Mutating a nanobody against an archaeal Rieske protein

The starting design was a 118-residue nanobody that sat against a largely helical surface of its target, a Rieske domain-containing protein from Archaea. All structures and outcomes here were computed from models of the interface, not measured.

Target sequence: MEYGKIWFGEDSESEEEPKRDRTFFERVEHRKYRTPDGDTVKVKITEYEVKILYSNGAVEIISIEKLRVCPECLKEGLLPFTSSHVCPIHGIGTIPYDPDDFYAMEVAFNK

Starting nanobody sequence: EVQLQASGGGLVQPGGSLRLSCAASGIASFFYPTSWYRQAPGKQREVVATILKKGGTPYQDSVEGRFTISRDMAKNTVYLQMNSLKPEDTAVYFCNALRSRYEYLDYWGQGTQVTVSS

This is the structural model for those sequences.
Amino acid sequence: MEYGKIWFGEDSESEEEPKRDRTFFERVEHRKYRTPDGDTVKVKITEYEVKILYSNGAVEIISIEKLRVCPECLKEGLLPFTSSHVCPIHGIGTIPYDPDDFYAMEVAFNK
Amino acid sequence: EVQLQASGGGLVQPGGSLRLSCAASGIASFFYPTSWYRQAPGKQREVVATILKKGGTPYQDSVEGRFTISRDMAKNTVYLQMNSLKPEDTAVYFCNALRSRYEYLDYWGQGTQVTVSS
Repeated sequence: MEYGKIWFGEDSESEEEPKRDRTFFERVEHRKYRTPDGDTVKVKITEYEVKILYSNGAVEIISIEKLRVCPECLKEGLLPFTSSHVCPIHGIGTIPYDPDDFYAMEVAFNK
Repeated sequence: EVQLQASGGGLVQPGGSLRLSCAASGIASFFYPTSWYRQAPGKQREVVATILKKGGTPYQDSVEGRFTISRDMAKNTVYLQMNSLKPEDTAVYFCNALRSRYEYLDYWGQGTQVTVSS
């Protein structure tokens, strides 16, 4: 596994020209979050999966079909992605991932 | 052309209730992620609540437990039920609907004034 470079050009080059109106499925996005332990995690988001790279080099992959989001983790800058129906940190129900919903939460709640 | 219209504001006493409505016109189905924002005089606009395509309803901490966001697809309307109102809730309330993340296309309604005062 090539750490720090798992954002592969092969996936990331799906980003279309800036004025493409409806071809968002090819885009690759990157995010940075924390774990409760204070670890820094890097996240690569594609239309098929989320890859989570932990600072110790461990990698976790969650397919979009199983991907869920904890809104409270997102608000706090904590890793919000999980496959669990209950957030292990906040004890609240998680919601299914949807790219429009996730973006709406980021715009609304996360600077 | 898509338009959002916020309504239902007014003057209420502390502890009172209001229900705001955000009605969409110019579109067939209003299922986009929709947020209520508020702006008090001299302050920046802030989110209050969001209703998601997949049904989640995240709230700002200061209103959780008092406000409820909901959607009526038959009426193309998103509601904000505001209970246990406090003077700090005084603001102009706006609704925003996100149509496309990749086109940065969203719609804003005109605001409705909510005033909580004795």

Numbering runs sequentially along each chain, with no antibody scheme. Binder P33 in CDR1 rested on target D100, D101 and A104, while K53 in CDR2 formed salt bridges with target D98 and D100. Binder V47, L52 and P58 covered a hydrophobic patch made of target I95, M105, A108 and F109. From CDR3, L98, R101 and Y104 gathered around target Y103.

Round 1 introduced G56Y in CDR2, and the design was predicted to bind better. Glycine had only grazed target I95, whereas tyrosine lay against target P71 and M105. The nanobody shifted, with its P58 trading target M105 for A108 and its V47 leaving target F109. The ring probably helped by covering nonpolar surface that glycine, with no side chain, could not reach. This variant became the parent sequence, the design on which further mutations were made.

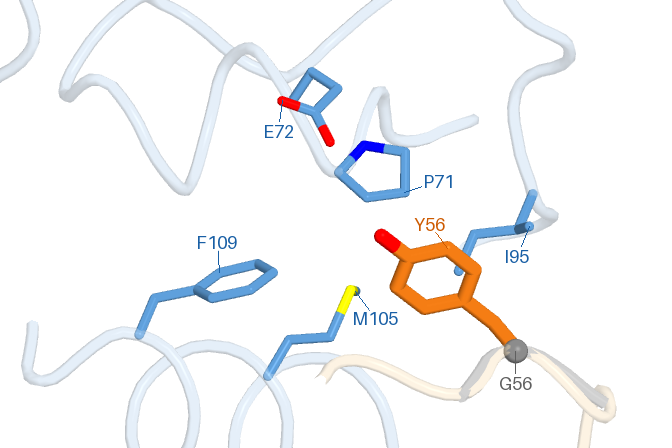
G56Y near target P71, I95 and M105, with the old binder laid onto the new pose, the old residue gray, the new one orange and target residues blue. The close-ups each come from a single predicted structure, whose polar contacts are dashed; the discussion ignores those that don't recur across predictions.

In round 2, P58I in CDR2 gave stronger predicted binding. Proline had touched target A108 and F109; isoleucine kept both and added M105. As the pose adjusted, binder Y56 left target M105, and binder K54 lost a backbone hydrogen bond to target D101. A branched hydrocarbon apparently suited this greasy helix face well enough to outweigh those losses. P58I joined G56Y in the parent sequence.

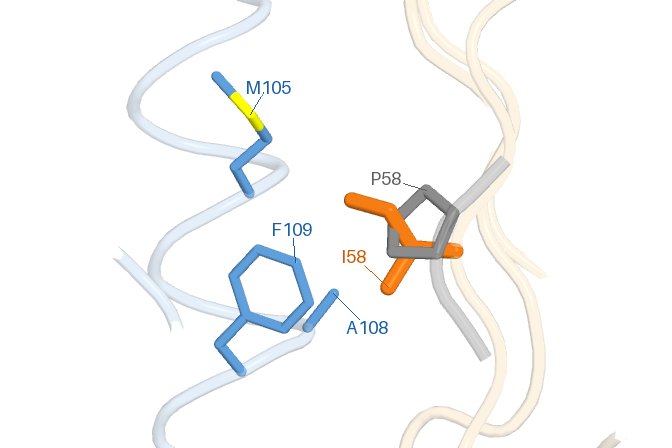
P58I with target M105, A108 and F109.

Round 3 tried Y104R in CDR3, and predicted binding stayed about the same. Although the tyrosine had begun against target Y103, it had no stable partner in the current parent sequence, and arginine merely brushed target E15. No salt bridge came of the added charge, and the mutation was not kept.

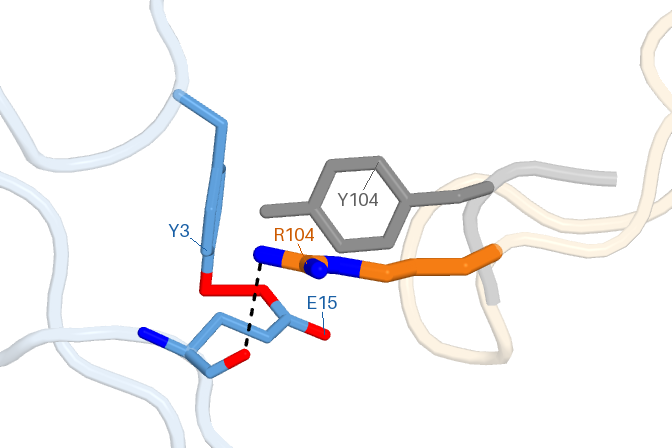
Y104R with target Y3 and E15.

With L52F in round 4, the design was far less likely to bind, by the model. Leucine had nestled against target D101 and M105. Phenylalanine retained both and reached A104 too, but the nanobody moved. Binder P33 and K54 gained contacts, while I58 came away from target M105 and A108, and K53 no longer rested on target D101. The bulkier ring may have levered its neighbours out of place, which illustrates how a residue can gain a contact at the interface's expense. Leucine stayed.

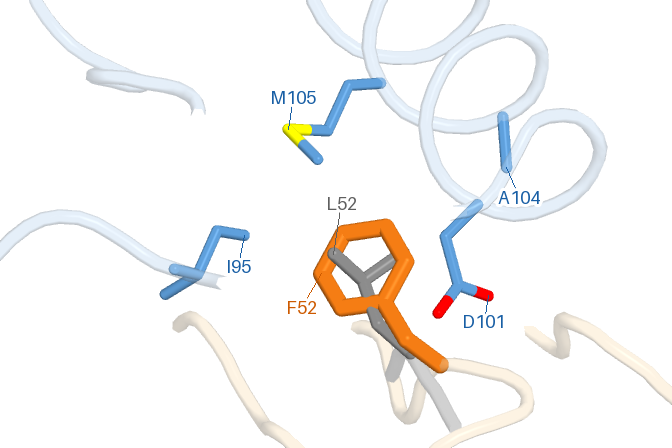
L52F with target I95, D101, A104 and M105.

Round 5 made T50Y in CDR2, and predicted binding was much weaker. Threonine had sat just within reach of target A104 and A108. Tyrosine pressed on A108 and the pose changed: binder Y56 met target I95, and binder R101 replaced Y102 against target P99. Alanines let a partner approach a helix closely, so there was plausibly too little room for a ring, although the contacts alone did not explain the size of the loss. The parent sequence kept T50.

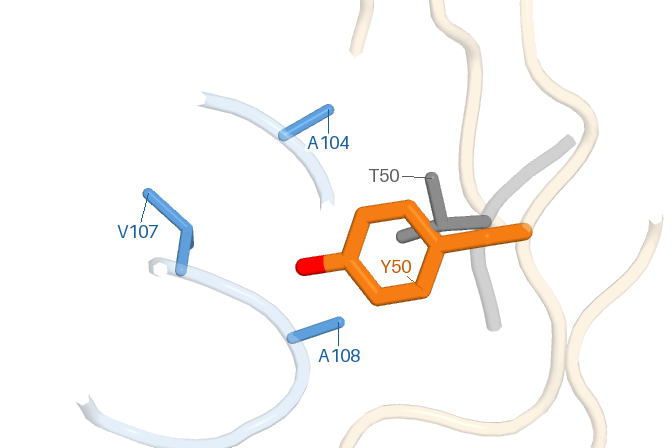
T50Y with target A104, V107 and A108.

The mutation in round 6, Y56S, was predicted to bind worse. The contact with target P71 disappeared, the pose shifted, and serine only skimmed target I95, much as glycine had. Two small residues had now fared worse than tyrosine, suggesting that this position needed enough reach to meet P71, whose ring is a natural partner for an aromatic side chain. Y56 was retained.

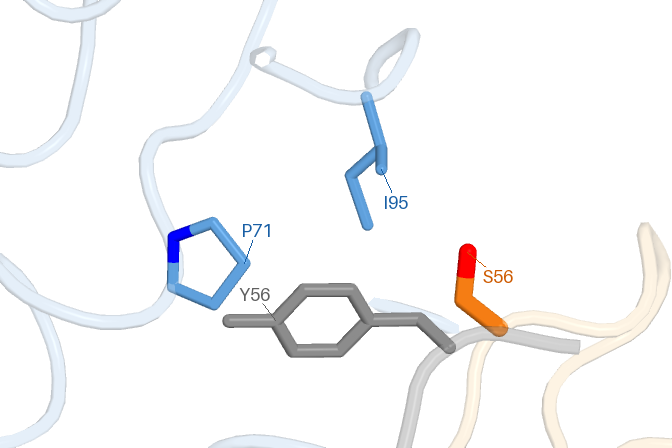
Y56S with target P71 and I95.

Round 7 tested L52R, which was predicted to bind far worse. Leucine had lain against target D101 and M105, but the arginine variant could not be placed reliably, so its contacts were unknown. A positive charge near an aspartate can look attractive. Taken with L52F, however, the result suggested a snug site suited to a medium-sized hydrophobic residue. The mutation was discarded.

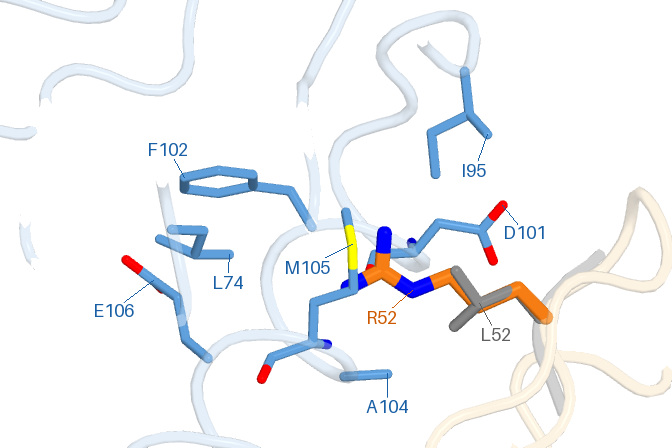
L52R laid onto the earlier design's pose, among target residues including I95, D101 and M105.

In round 8, I58N left the design much less likely to bind, by the model. Asparagine stayed against target F109 and formed a hydrogen bond with target K75, but gave up isoleucine's contacts with M105 and A108. In the shifted pose, binder P33 reached target A104 and binder K54 regained its backbone bond to target D101. Since the two side chains are similar in size, the likely cost was lost hydrophobic burial, which hydrogen bonds competing with water often fail to repay. I58 remained.

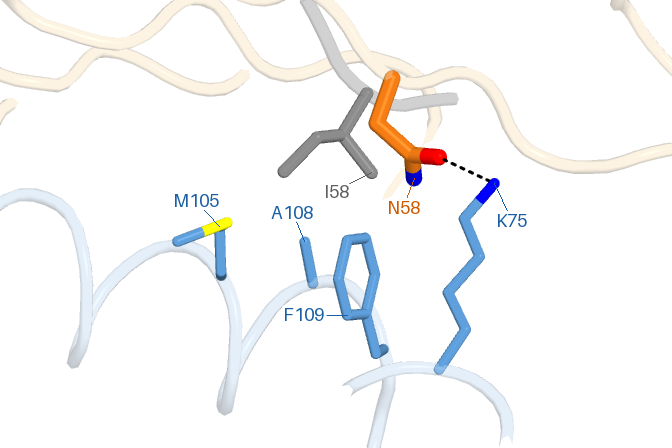
I58N with target K75, M105, A108 and F109.

Round 9 brought Y104F, with no clear change in predicted binding. Neither ring held a lasting contact with the target, so removing the hydroxyl presumably cost nothing. Binder Y56 picked up target I95 without evident benefit, and the parent sequence stood.

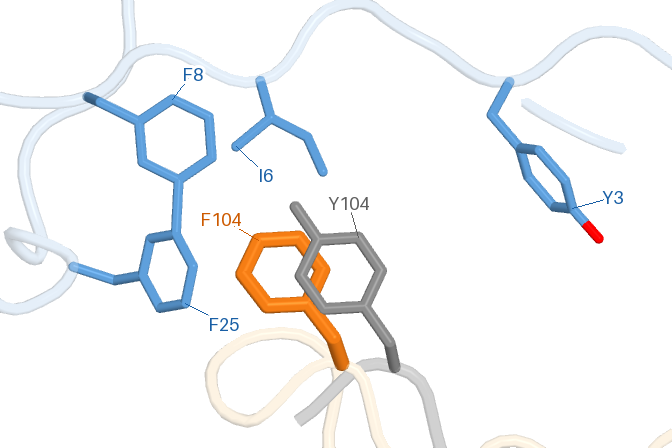
Y104F with target Y3, I6, F8 and F25.

Round 10 introduced K54A in CDR2, and the design was more likely to bind, by the model. Lysine had made only glancing contact with target D101. Alanine settled against target I95 and formed a backbone hydrogen bond to D101. With the accompanying shift, binder P33 gained target A104, while binder K53 lay less closely against target D98 and D100 but kept its salt bridges. Trimming a long, flexible side chain that had no firm partner may have let the loop seat better. K54A was carried forward with G56Y and P58I.

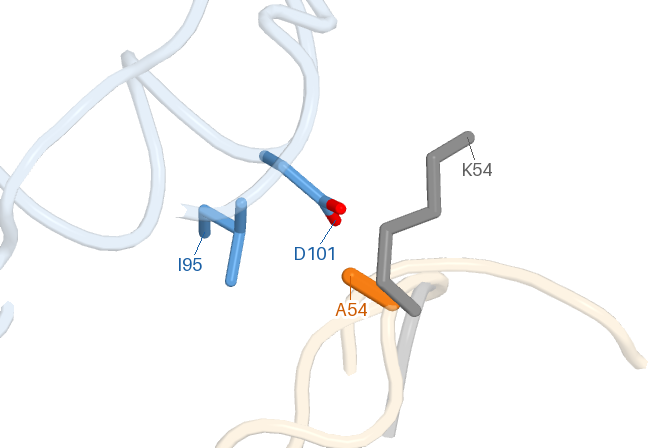
K54A with target I95 and D101, the old binder laid onto the new pose.

R99G in CDR3, the mutation of round 11, was predicted to bind about as well as the new parent sequence. Arginine and glycine each made only marginal contact with target D100, so the arginine side chain seemed to contribute little despite the nearby acid. The change was not adopted.

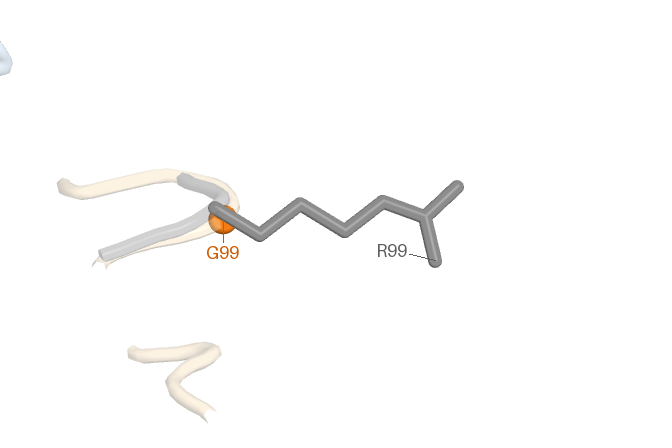
R99G, with no target residue close enough to be drawn.

Round 12 tried P33D in CDR1, and predicted binding weakened. Aspartate touched target D100, D101 and A104 just as proline had, but brought a negative charge close to target D98, D100 and D101. Repulsion was the simplest explanation, though losing proline's rigidity may also have mattered. Elsewhere, binder A54 lost target I95, binder K53 leaned on target D100 instead of D101, and binder D61 gained a salt bridge with target K75. Proline was kept.

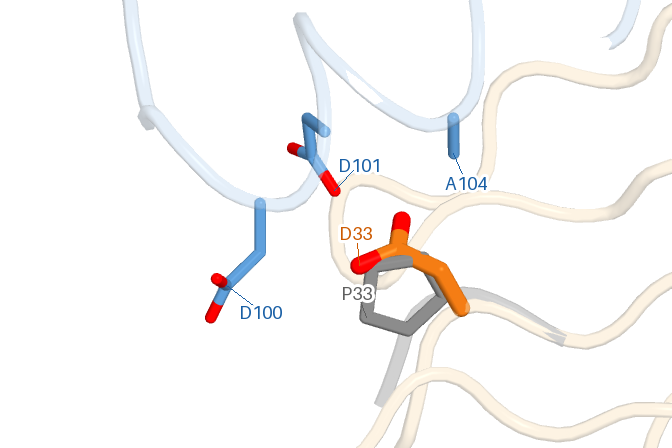
P33D with target D100, D101 and A104.

In round 13, Y104L left predicted binding essentially level. Leucine, like tyrosine, found no consistent partner on the target. A hydrophobic side chain generally helps only when it has a surface to bury, and this one was set aside.

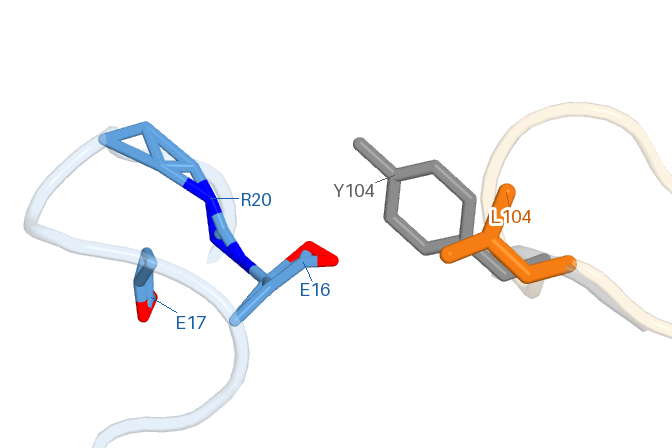
Y104L with target E16, E17 and R20.

Round 14 made Y104D, and the design was about as likely to bind as before, by the model. Neither residue engaged the target steadily, and tyrosine stayed. The contrast with P33D suggested that the cost of an acidic side chain depended on its being held near the target's aspartates.

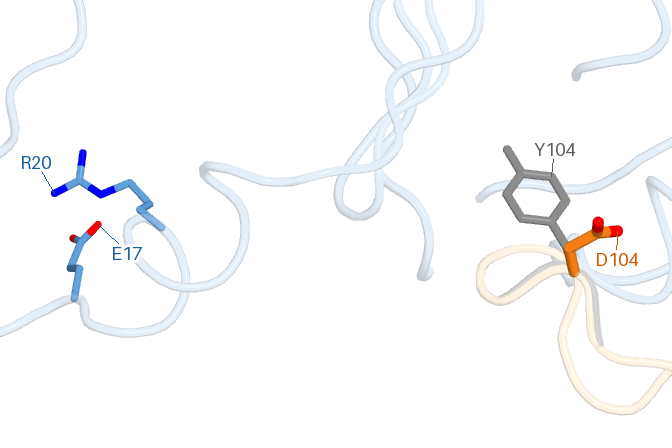
Y104D with target E17 and R20.

Round 15 tested R99K, which was predicted to bind neither better nor worse. Lysine preserved both the charge and the faint contact with target D100. As glycine had done equally well, neither length nor charge appeared important here, and R99 remained.

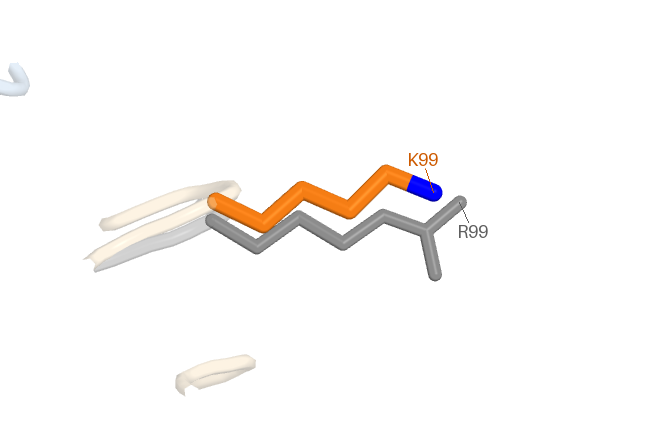
R99K, with no target residue near enough to be shown.

Round 16 applied Y104F to the parent sequence that now carried K54A, and predicted binding was again about unchanged. Neither aromatic residue settled on the target. A salt bridge appeared between binder D61 and target K75 but brought no clear advantage, so the mutation was dropped.

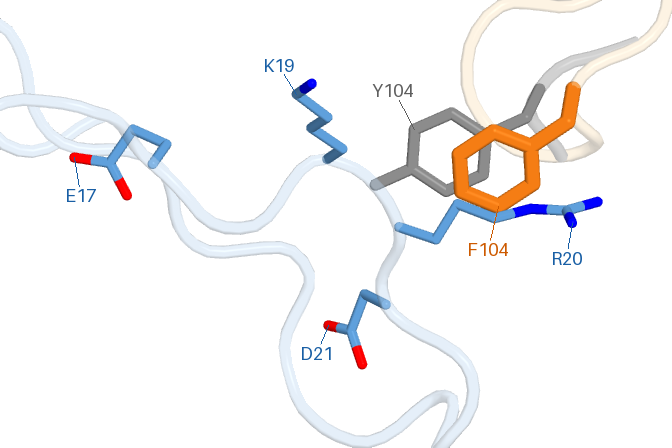
Y104F with target E17, K19, R20 and D21.

The best design overall was the one from round 10, carrying K54A, G56Y and P58I, all in CDR2. It was predicted to bind far better than the starting design, and its interface was modelled with confidence.

Final nanobody sequence: EVQLQASGGGLVQPGGSLRLSCAASGIASFFYPTSWYRQAPGKQREVVATILKAGYTIYQDSVEGRFTISRDMAKNTVYLQMNSLKPEDTAVYFCNALRSRYEYLDYWGQGTQVTVSS

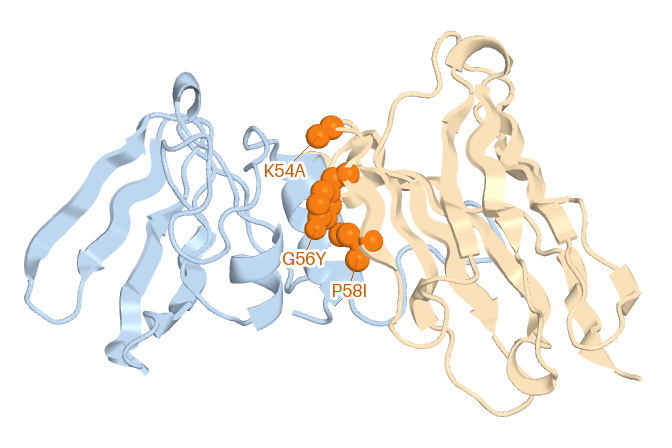
The whole final complex, with the target pale blue, the binder pale orange and the side chains that differ from the start as orange spheres.

The predictions favored a binder whose CDR2 fitted the target's nonpolar surface closely. That meant a tyrosine at 56 to reach target P71, a branched hydrophobic residue at 58 across target M105, A108 and F109, and a leucine at 52 against target D101 and M105. A small residue at 54 was preferred beside target I95, with its backbone bonded to D101. By the target's cluster of aspartates, the favored design held an uncharged P33 and a positive K53, while its L98, R101 and Y102 covered the region around target P99 and Y103, and R101 paired with target E29. K53 and those CDR3 residues were never mutated, so their importance was inferred from contacts alone.

The predictions disfavored a bulky ring at binder position 50, a larger or charged residue at 52, a small one at 56, a polar one at 58 and a negative charge at 33. Binder positions 99 and 104, which had little hold on the target, tolerated every substitution tried and gained from none.